# Tuning a minibinder against ApaG, swap by swap

Target, the Co2+/Mg2+ efflux protein ApaG from Bacteroidota: METATSSGIRIIVESVYSEHHSMPAASRYLYLYKISIRNLNPFPVQLQKRHWIITSGTGRVEHVWGEGVIGEYPLLATNEVFEYTSSCPLETAIGIMEGEYTFENKISGAYFEVEIPRFLLLAPILLN

Starting design, a 78-residue minibinder: GLKLFELGFLLGPARAPDGRPRPSLAFVRVEVDPAELDEVIDELLADYDDLAREAEAAGTPVTEEQVERMVEERLAAR

A model of the two together, with the target as the first chain:
């Protein structure tokens, strides 16, 4: 579990390797992750954009930009929480995700960036 | 009850016309009962394997629109 708070937005990330949906012999590793976003500001905010930086075990880096999350632009009042679950496929048993969300202050109209805490994608491939 | 999930699919390491790598990951929204999530993921991964195989044979990259349509068709058929 990784947590970051920036610009009054708290991000919590929990990730898990999905052994059922993975096929290591074919270099396919699927990871599920849940993100919880809490607005700690005294004003409403709306998530507008995301930017992911995904690094695989070979060192290959992918950048992904998107509008909103899960097809939505969450609008959060003070102390409101939005949660969603997503997946990340990798060709390696280890990787890293990190990035940022772009939010809008719905009172001022100002845009601001919010850190998505860096988290590890790790397959428990150890067999005793 | 139905819950929203997001699934990432690889689009492959195809290149844009200017030679730059294009985005290799698409995120697609899926709304399913959590009890059915594993089965839906299995079905979508199989559908994606077919799509990717066809794209490779054609020498074209898989597009985000193709993956979105693939997911929509699978969910509608359930």
């Amino acid at each position: 579990m990784e947590t970051a708070t920036s610009s009054g937005i708290r991000i919590i990330v929990e990730s898990v390797y999905s052994e059922h949906h993975s096929m290591p012999a074919a270099s396919r590793y699927l990871y599920l992750y849940k993100i919880s976003i809490r607005n700690l500001n005294p004003f409403p905010v709306q998530l507008q954009k995301r930017h992911w930086i995904i690094t695989s075990g070979t060192g290959r880096v992918e950048h992904v930009w998107g509008e909103g999350v899960i097809g939505e632009y969450p609008l959060l009042a003070t102390n409101e929480v939005f949660e969603y679950t997503s997946s990340c496929p990798l060709e390696t048993a280890i990787g890293i995700m990190e990035g940022e969300y772009t939010f809008e202050n719905k009172i001022s109209g100002a845009y601001f960036e919010v850190e998505i805490p860096r988290f590890l994608l790790l397959a428990p491939i150890l067999l005793n | 009850g139905l819950k929203l999930f997001e699934l990432g699919f690889l689009l492959g390491p195809a290149r844009a016309p200017d030679g730059r790598p294009r985005p290799s990951l698409a995120f697609v929204r899926v709304e399913v009962d959590p009890a059915e999530l594993d089965e839906v993921i299995d079905e979508l991964l199989a559908d994606y394997d077919d799509l990717a195989r066809e794209a490779e044979a054609a020498g074209t990259p898989v597009t985000e629109e193709q993956v979105e349509r693939m997911v929509e068709e699978r969910l509608a058929a359930r």

The site lay mostly on the target's β-strands. The binder's first strand paired with target Thr85 and Ser87, its second strand lay over Arg50, Trp52 and Val64, and its first helix met the target's His20, His21 and Arg28.

All structures here were computed, and each reported effect rests on a model's assessment of the interface, not on a measurement. Each step was compared with the baseline, the best design up to that point.

## Step 1: L7E/D49L

Binder Leu7, on the first strand, only grazed target Ser87, while Asp49, on the first helix, formed a salt bridge with target Arg28. The double swap badly underperformed in silico and gave no reliable pose. Losing the salt bridge or putting a charge in place of a hydrophobic strand residue could each have been responsible.

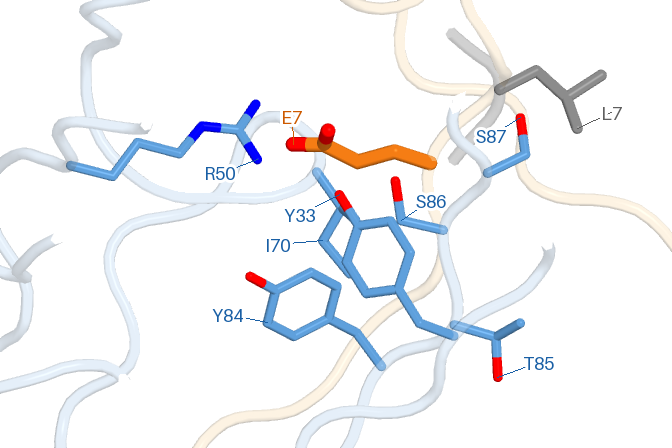
L7E laid onto the earlier design's pose near target Thr85, Ser86 and Ser87, with the old side chain gray, the new one orange and target residues blue. Dashes in these pictures mark polar contacts in a single prediction; some don't hold up in repeat predictions, and the text doesn't count them.

## Step 2: F27T

On the binder's second strand, Phe27 rested against target Arg50, Trp52 and Val64. With threonine there, predicted binding was weaker. Thr27 hydrogen-bonded to Arg50 but gave up the ring's packing, probably a poor trade on this largely nonpolar patch.

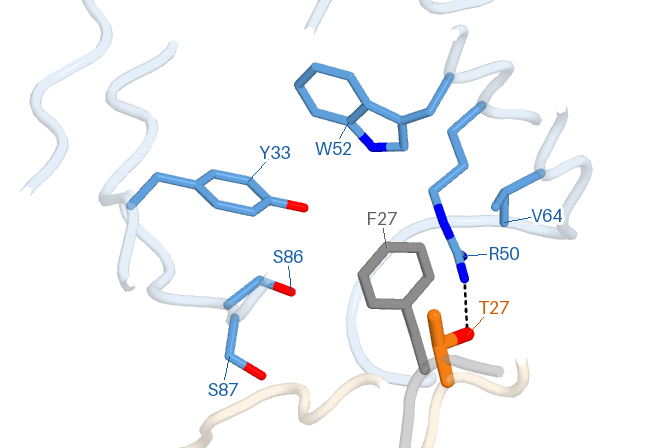
F27T with target Arg50, Trp52 and Val64.

## Step 3: F5Y

Phe5, on the binder's first strand, leaned on target Thr85. Tyrosine outperformed it in silico and joined the baseline. The ring still lay against Thr85 and its hydroxyl found no steady partner on the target, so the contacts left the gain unexplained.

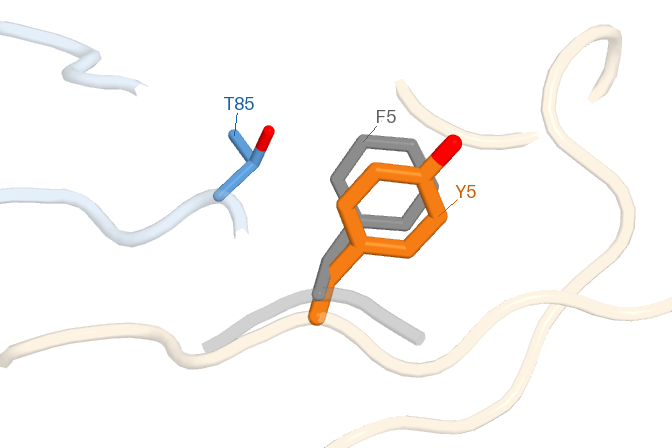
F5Y beside target Thr85.

## Step 4: Y5F/P61A

Binder Tyr5 touched target Thr85, and Pro61 sat in a loop with no lasting target contact. The modelled interaction got weaker. Phe5 kept the Thr85 contact and Ala61 made none, but binder Gly8 lost its backbone pairing with target Ser87. Undoing the previous gain may have been enough, though the loop swap could also have contributed.

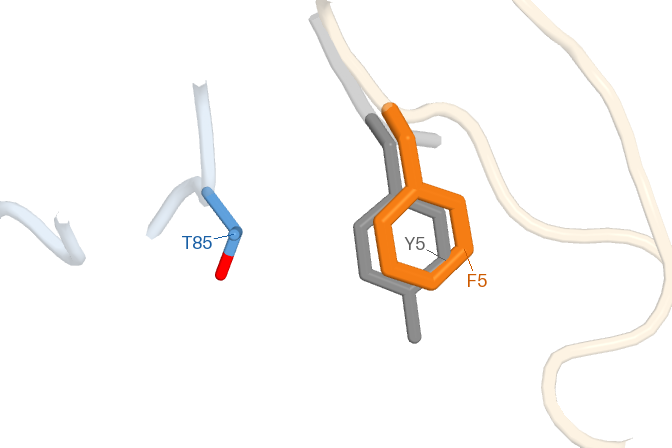
Y5F beside target Thr85.

## Step 5: L7Q/L45A

Binder Leu7 brushed target Ser87, and Leu45, on the first helix, lay against target His21. Predicted binding was far weaker, and the model could not place the binder with confidence. As in step 1, a polar residue had replaced Leu7. That hinted at a role in supporting the binder's own fold, though Leu7 was never changed alone.

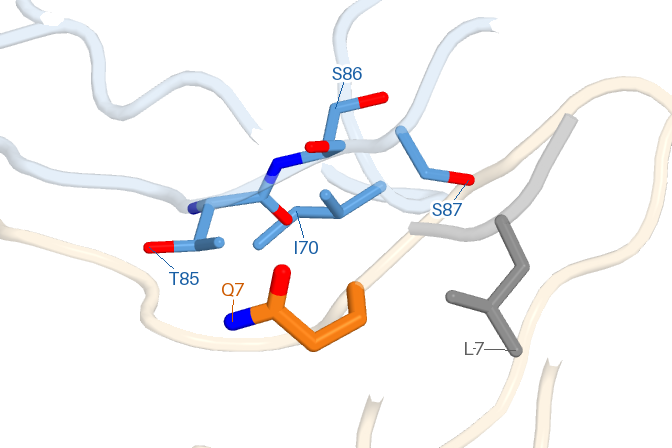
L7Q laid onto the earlier design's pose near target Thr85, Ser86 and Ser87.

## Step 6: G8V/D42N

Binder Gly8 paired with the backbone of target Ser87, while Asp42 both touched and hydrogen-bonded to target His20. These swaps were predicted to destabilize the complex.

Val8 nestled against target Ser87 and Pro89 but lost the backbone pairing, and binder Leu25 came off Pro89. Asn42 kept only the hydrogen bond. A branched side chain may have crowded the strand edge, although the two swaps could not be separated.

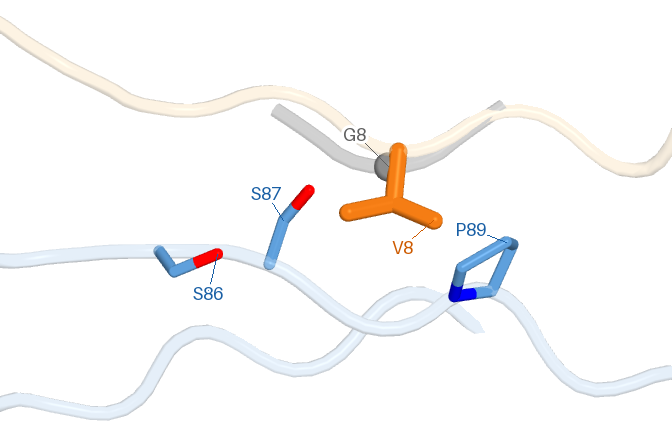
G8V with target Ser86, Ser87 and Pro89.

## Step 7: L10P/E36D

Leu10, on the binder's first strand, touched target Pro89, while Glu36, on the first helix, had no steady partner on the target. The modelled interaction got stronger, and both swaps were carried forward. Pro10 still met Pro89, and Asp36 stayed clear of the target. Proline might have stiffened the backbone in a useful shape, but neither swap was tested alone.

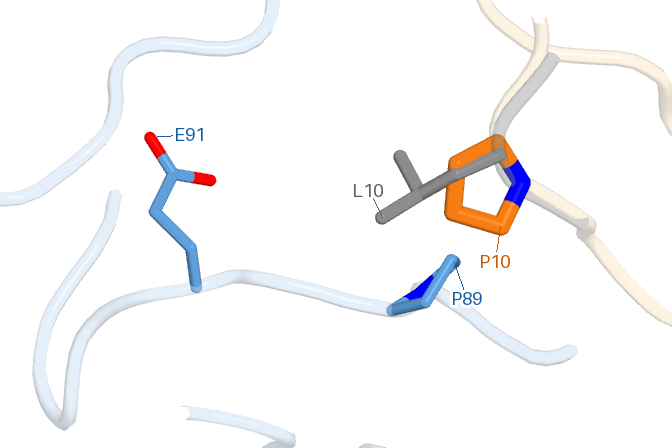
L10P near target Pro89 and Glu91.

## Step 8: I41L

From the binder's first helix, Ile41 pressed on target His21. Leucine underperformed in silico. It kept His21 and reached target Leu30, and binder Glu6 added a backbone hydrogen bond to target Ser86, but binder Phe27 lost target Trp52. The differently branched side chain may have nudged the binder away from that aromatic contact.

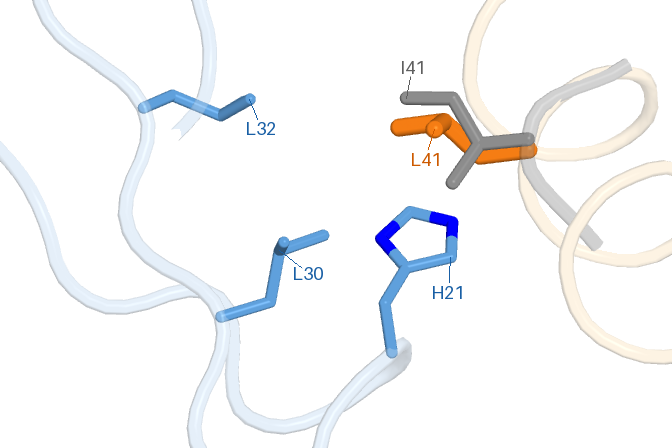
I41L with target His21, Leu30 and Leu32.

## Step 9: S24K

Ser24, on the binder's second strand, hydrogen-bonded to target Glu62. Lysine made predicted binding weaker. Despite the opposite charges, no salt bridge formed. Instead, the backbones of binder Lys24 and Leu25 bonded to Glu62, and Leu25 left target Val64, suggesting that the strand had shifted at the expense of hydrophobic packing.

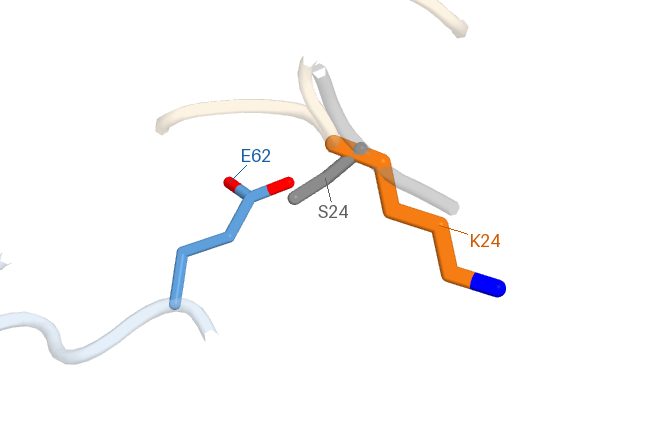
S24K beside target Glu62.

## Step 10: D38E

Binder Asp38, on the first helix, touched target His21 and bonded to it through its backbone. Lengthening the side chain was predicted to destabilize the complex. Glu38 kept those interactions and also reached target His20, so the contacts offered no clear reason for the drop.

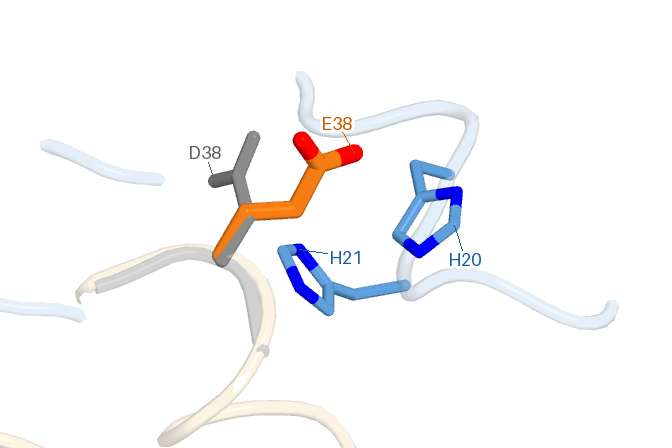
D38E with target His20 and His21.

## Step 11: E6H

Binder Glu6 formed a salt bridge with target Arg50 and hydrogen bonds to Ser86 and the Ile70 backbone. It also packed against Ile70 and Ser86 and paired with the Thr85 and Ser87 backbones. With histidine, the modelled interaction got much weaker.

His6 preserved the strand pairing and packing, but not the salt bridge or the side-chain hydrogen bonds. Binder Leu25 moved from target Val64 to Glu62, and Phe27 lost target Trp52. The carboxylate had probably anchored the sheet by accepting bonds from several directions, which a mostly neutral ring could not reproduce.

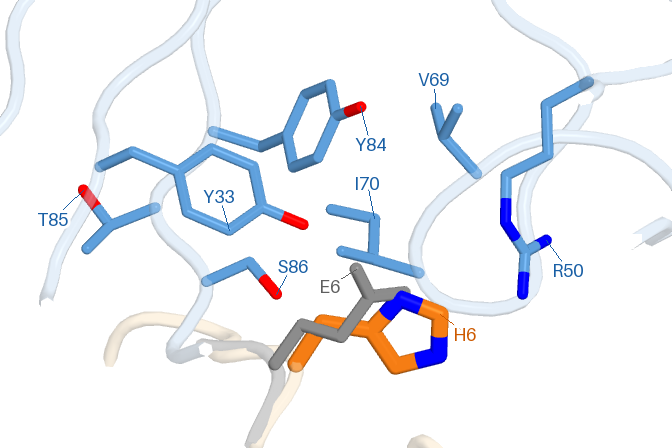
E6H with target Arg50, Ile70, Thr85 and Ser86.

## Step 12: F27Y

Binder Phe27 lay across target Arg50, Trp52 and Val64. Adding a hydroxyl gave a design that underperformed in silico. Tyr27 bonded to the target's Ser87 backbone but kept only Val64 of its packing partners, and binder Gly8 lost its pairing with Ser87. As with threonine, a new hydrogen bond apparently did not repay the lost packing.

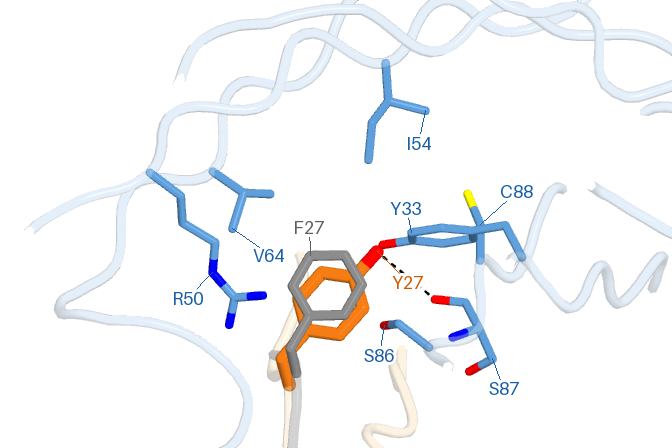
F27Y with target Arg50, Val64 and Ser87.

## Step 13: L4A

Leu4, on the binder's first strand, sat against target Ile70. Trimming it to alanine was predicted to stabilize the complex, and the swap entered the baseline. Ala4 hardly reached Ile70, but binder Arg29 gained a hydrogen bond to that residue's backbone. The smaller side chain may have given the arginine room to approach the target loop.

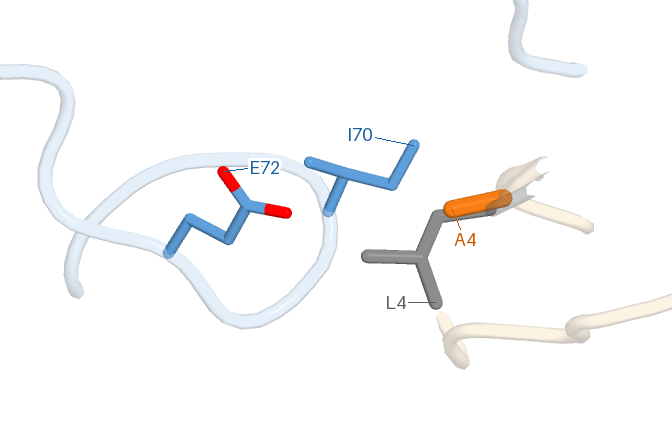
L4A near target Ile70 and Glu72.

## Step 14: E6K/L45D

Binder Glu6 held its salt bridge to target Arg50 and its bonds to Ile70 and Ser86, while Leu45 touched target His21. Predicted binding became far weaker, with no dependable pose. Lysine would put a positive charge beside Arg50, a plausible cause given step 11, though a charge replacing the hydrophobic Leu45 may have added to the damage.

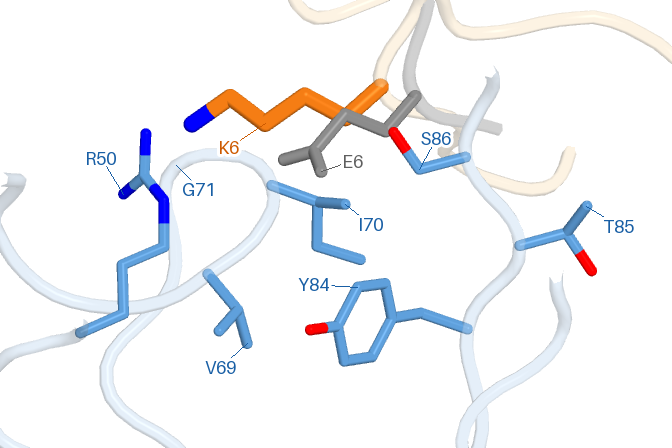
E6K with target Arg50, Ile70 and Ser86.

## Step 15: P10L/I41Y

Binder Pro10 met target Pro89, and Ile41 met target His21. The pair underperformed in silico.

The old contacts survived and others appeared: Leu10 reached target Glu91, Tyr41 touched and hydrogen-bonded to target Ser87, and binder Leu45 met target Arg28 and Leu30. Yet binder Phe27 lost target Trp52, as it had with I41L. Replacing Ile41 may again have shifted the binder, though removing the proline could also have mattered.

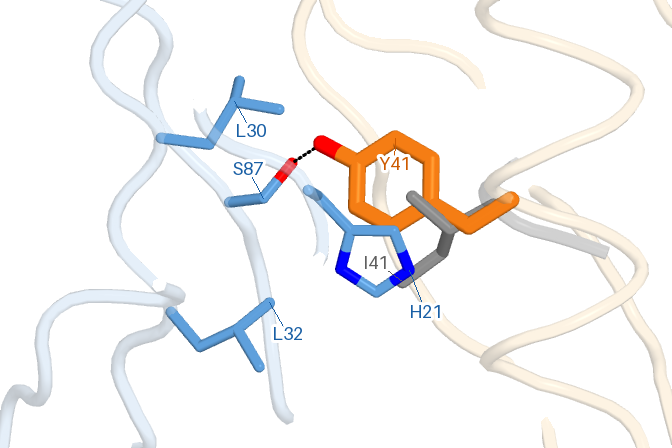
I41Y with target His21, Leu30, Leu32 and Ser87.

## Step 16: L45G

Binder Leu45 rested on target His21. Removing its side chain left predicted binding essentially unchanged, and the baseline kept leucine. Gly45 made no steady contact, while binder Asp42 gained a hydrogen bond to His21 and stopped packing against target His20. Leu45 thus seemed dispensable, which pointed toward L7Q as the likelier problem in step 5.

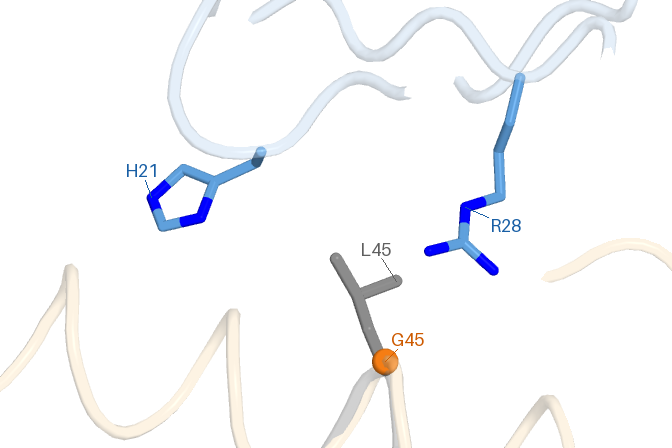
L45G near target His21 and Arg28.

## The resulting design

The best design came from step 13 and carried L4A/F5Y/L10P/E36D: GLKAYELGFPLGPARAPDGRPRPSLAFVRVEVDPADLDEVIDELLADYDDLAREAEAAGTPVTEEQVERMVEERLAAR

Its predicted binding was far stronger than the starting design's, and its interface was modelled with confidence. Binder Arg29 now also formed a salt bridge with target Glu72, while Phe27 kept target Trp52 and Val64 but no longer packed against Arg50.

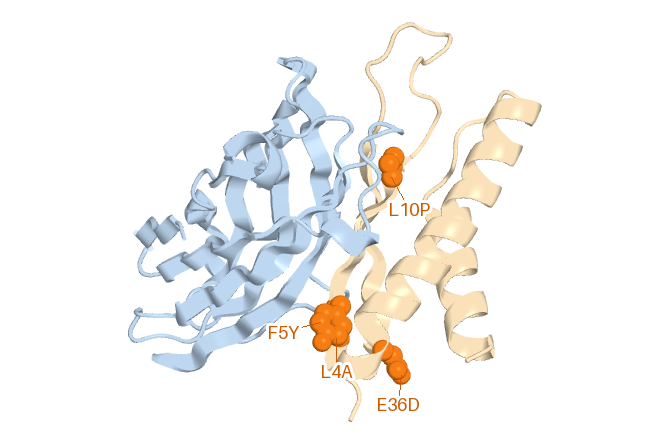
The final complex, with the target pale blue, the binder pale orange and the side chains that differ from the start as orange spheres.

## What this target wants from a binder

The predictions favored a strand paired with target Thr85 and Ser87, with glutamate at binder position 6 to engage target Arg50, Ser86 and the Ile70 backbone. They also favored phenylalanine at 27 over target Trp52 and Val64, with Leu25 covering Val64 and Pro89. Around that core, the preferred binder residues were tyrosine at 5, serine at 24 and a small side chain at 4, with Arg29 reaching the target's Ile70 loop.

On the binder's helix, Asp38 and Ile41 suited target His21 better than the alternatives tried, while Leu45 mattered little. Support for binder Leu7, Gly8, Pro10, Asp36, Asp42 and Asp49 was less direct, because each was changed only alongside another swap.

The predictions argued against giving up the carboxylate at 6, adding polarity at 27 and, more tentatively, putting a polar residue at 7. Extra contacts were no guarantee of progress: several designs gained them while losing packing on target Trp52 or Val64, and their predicted binding was weaker.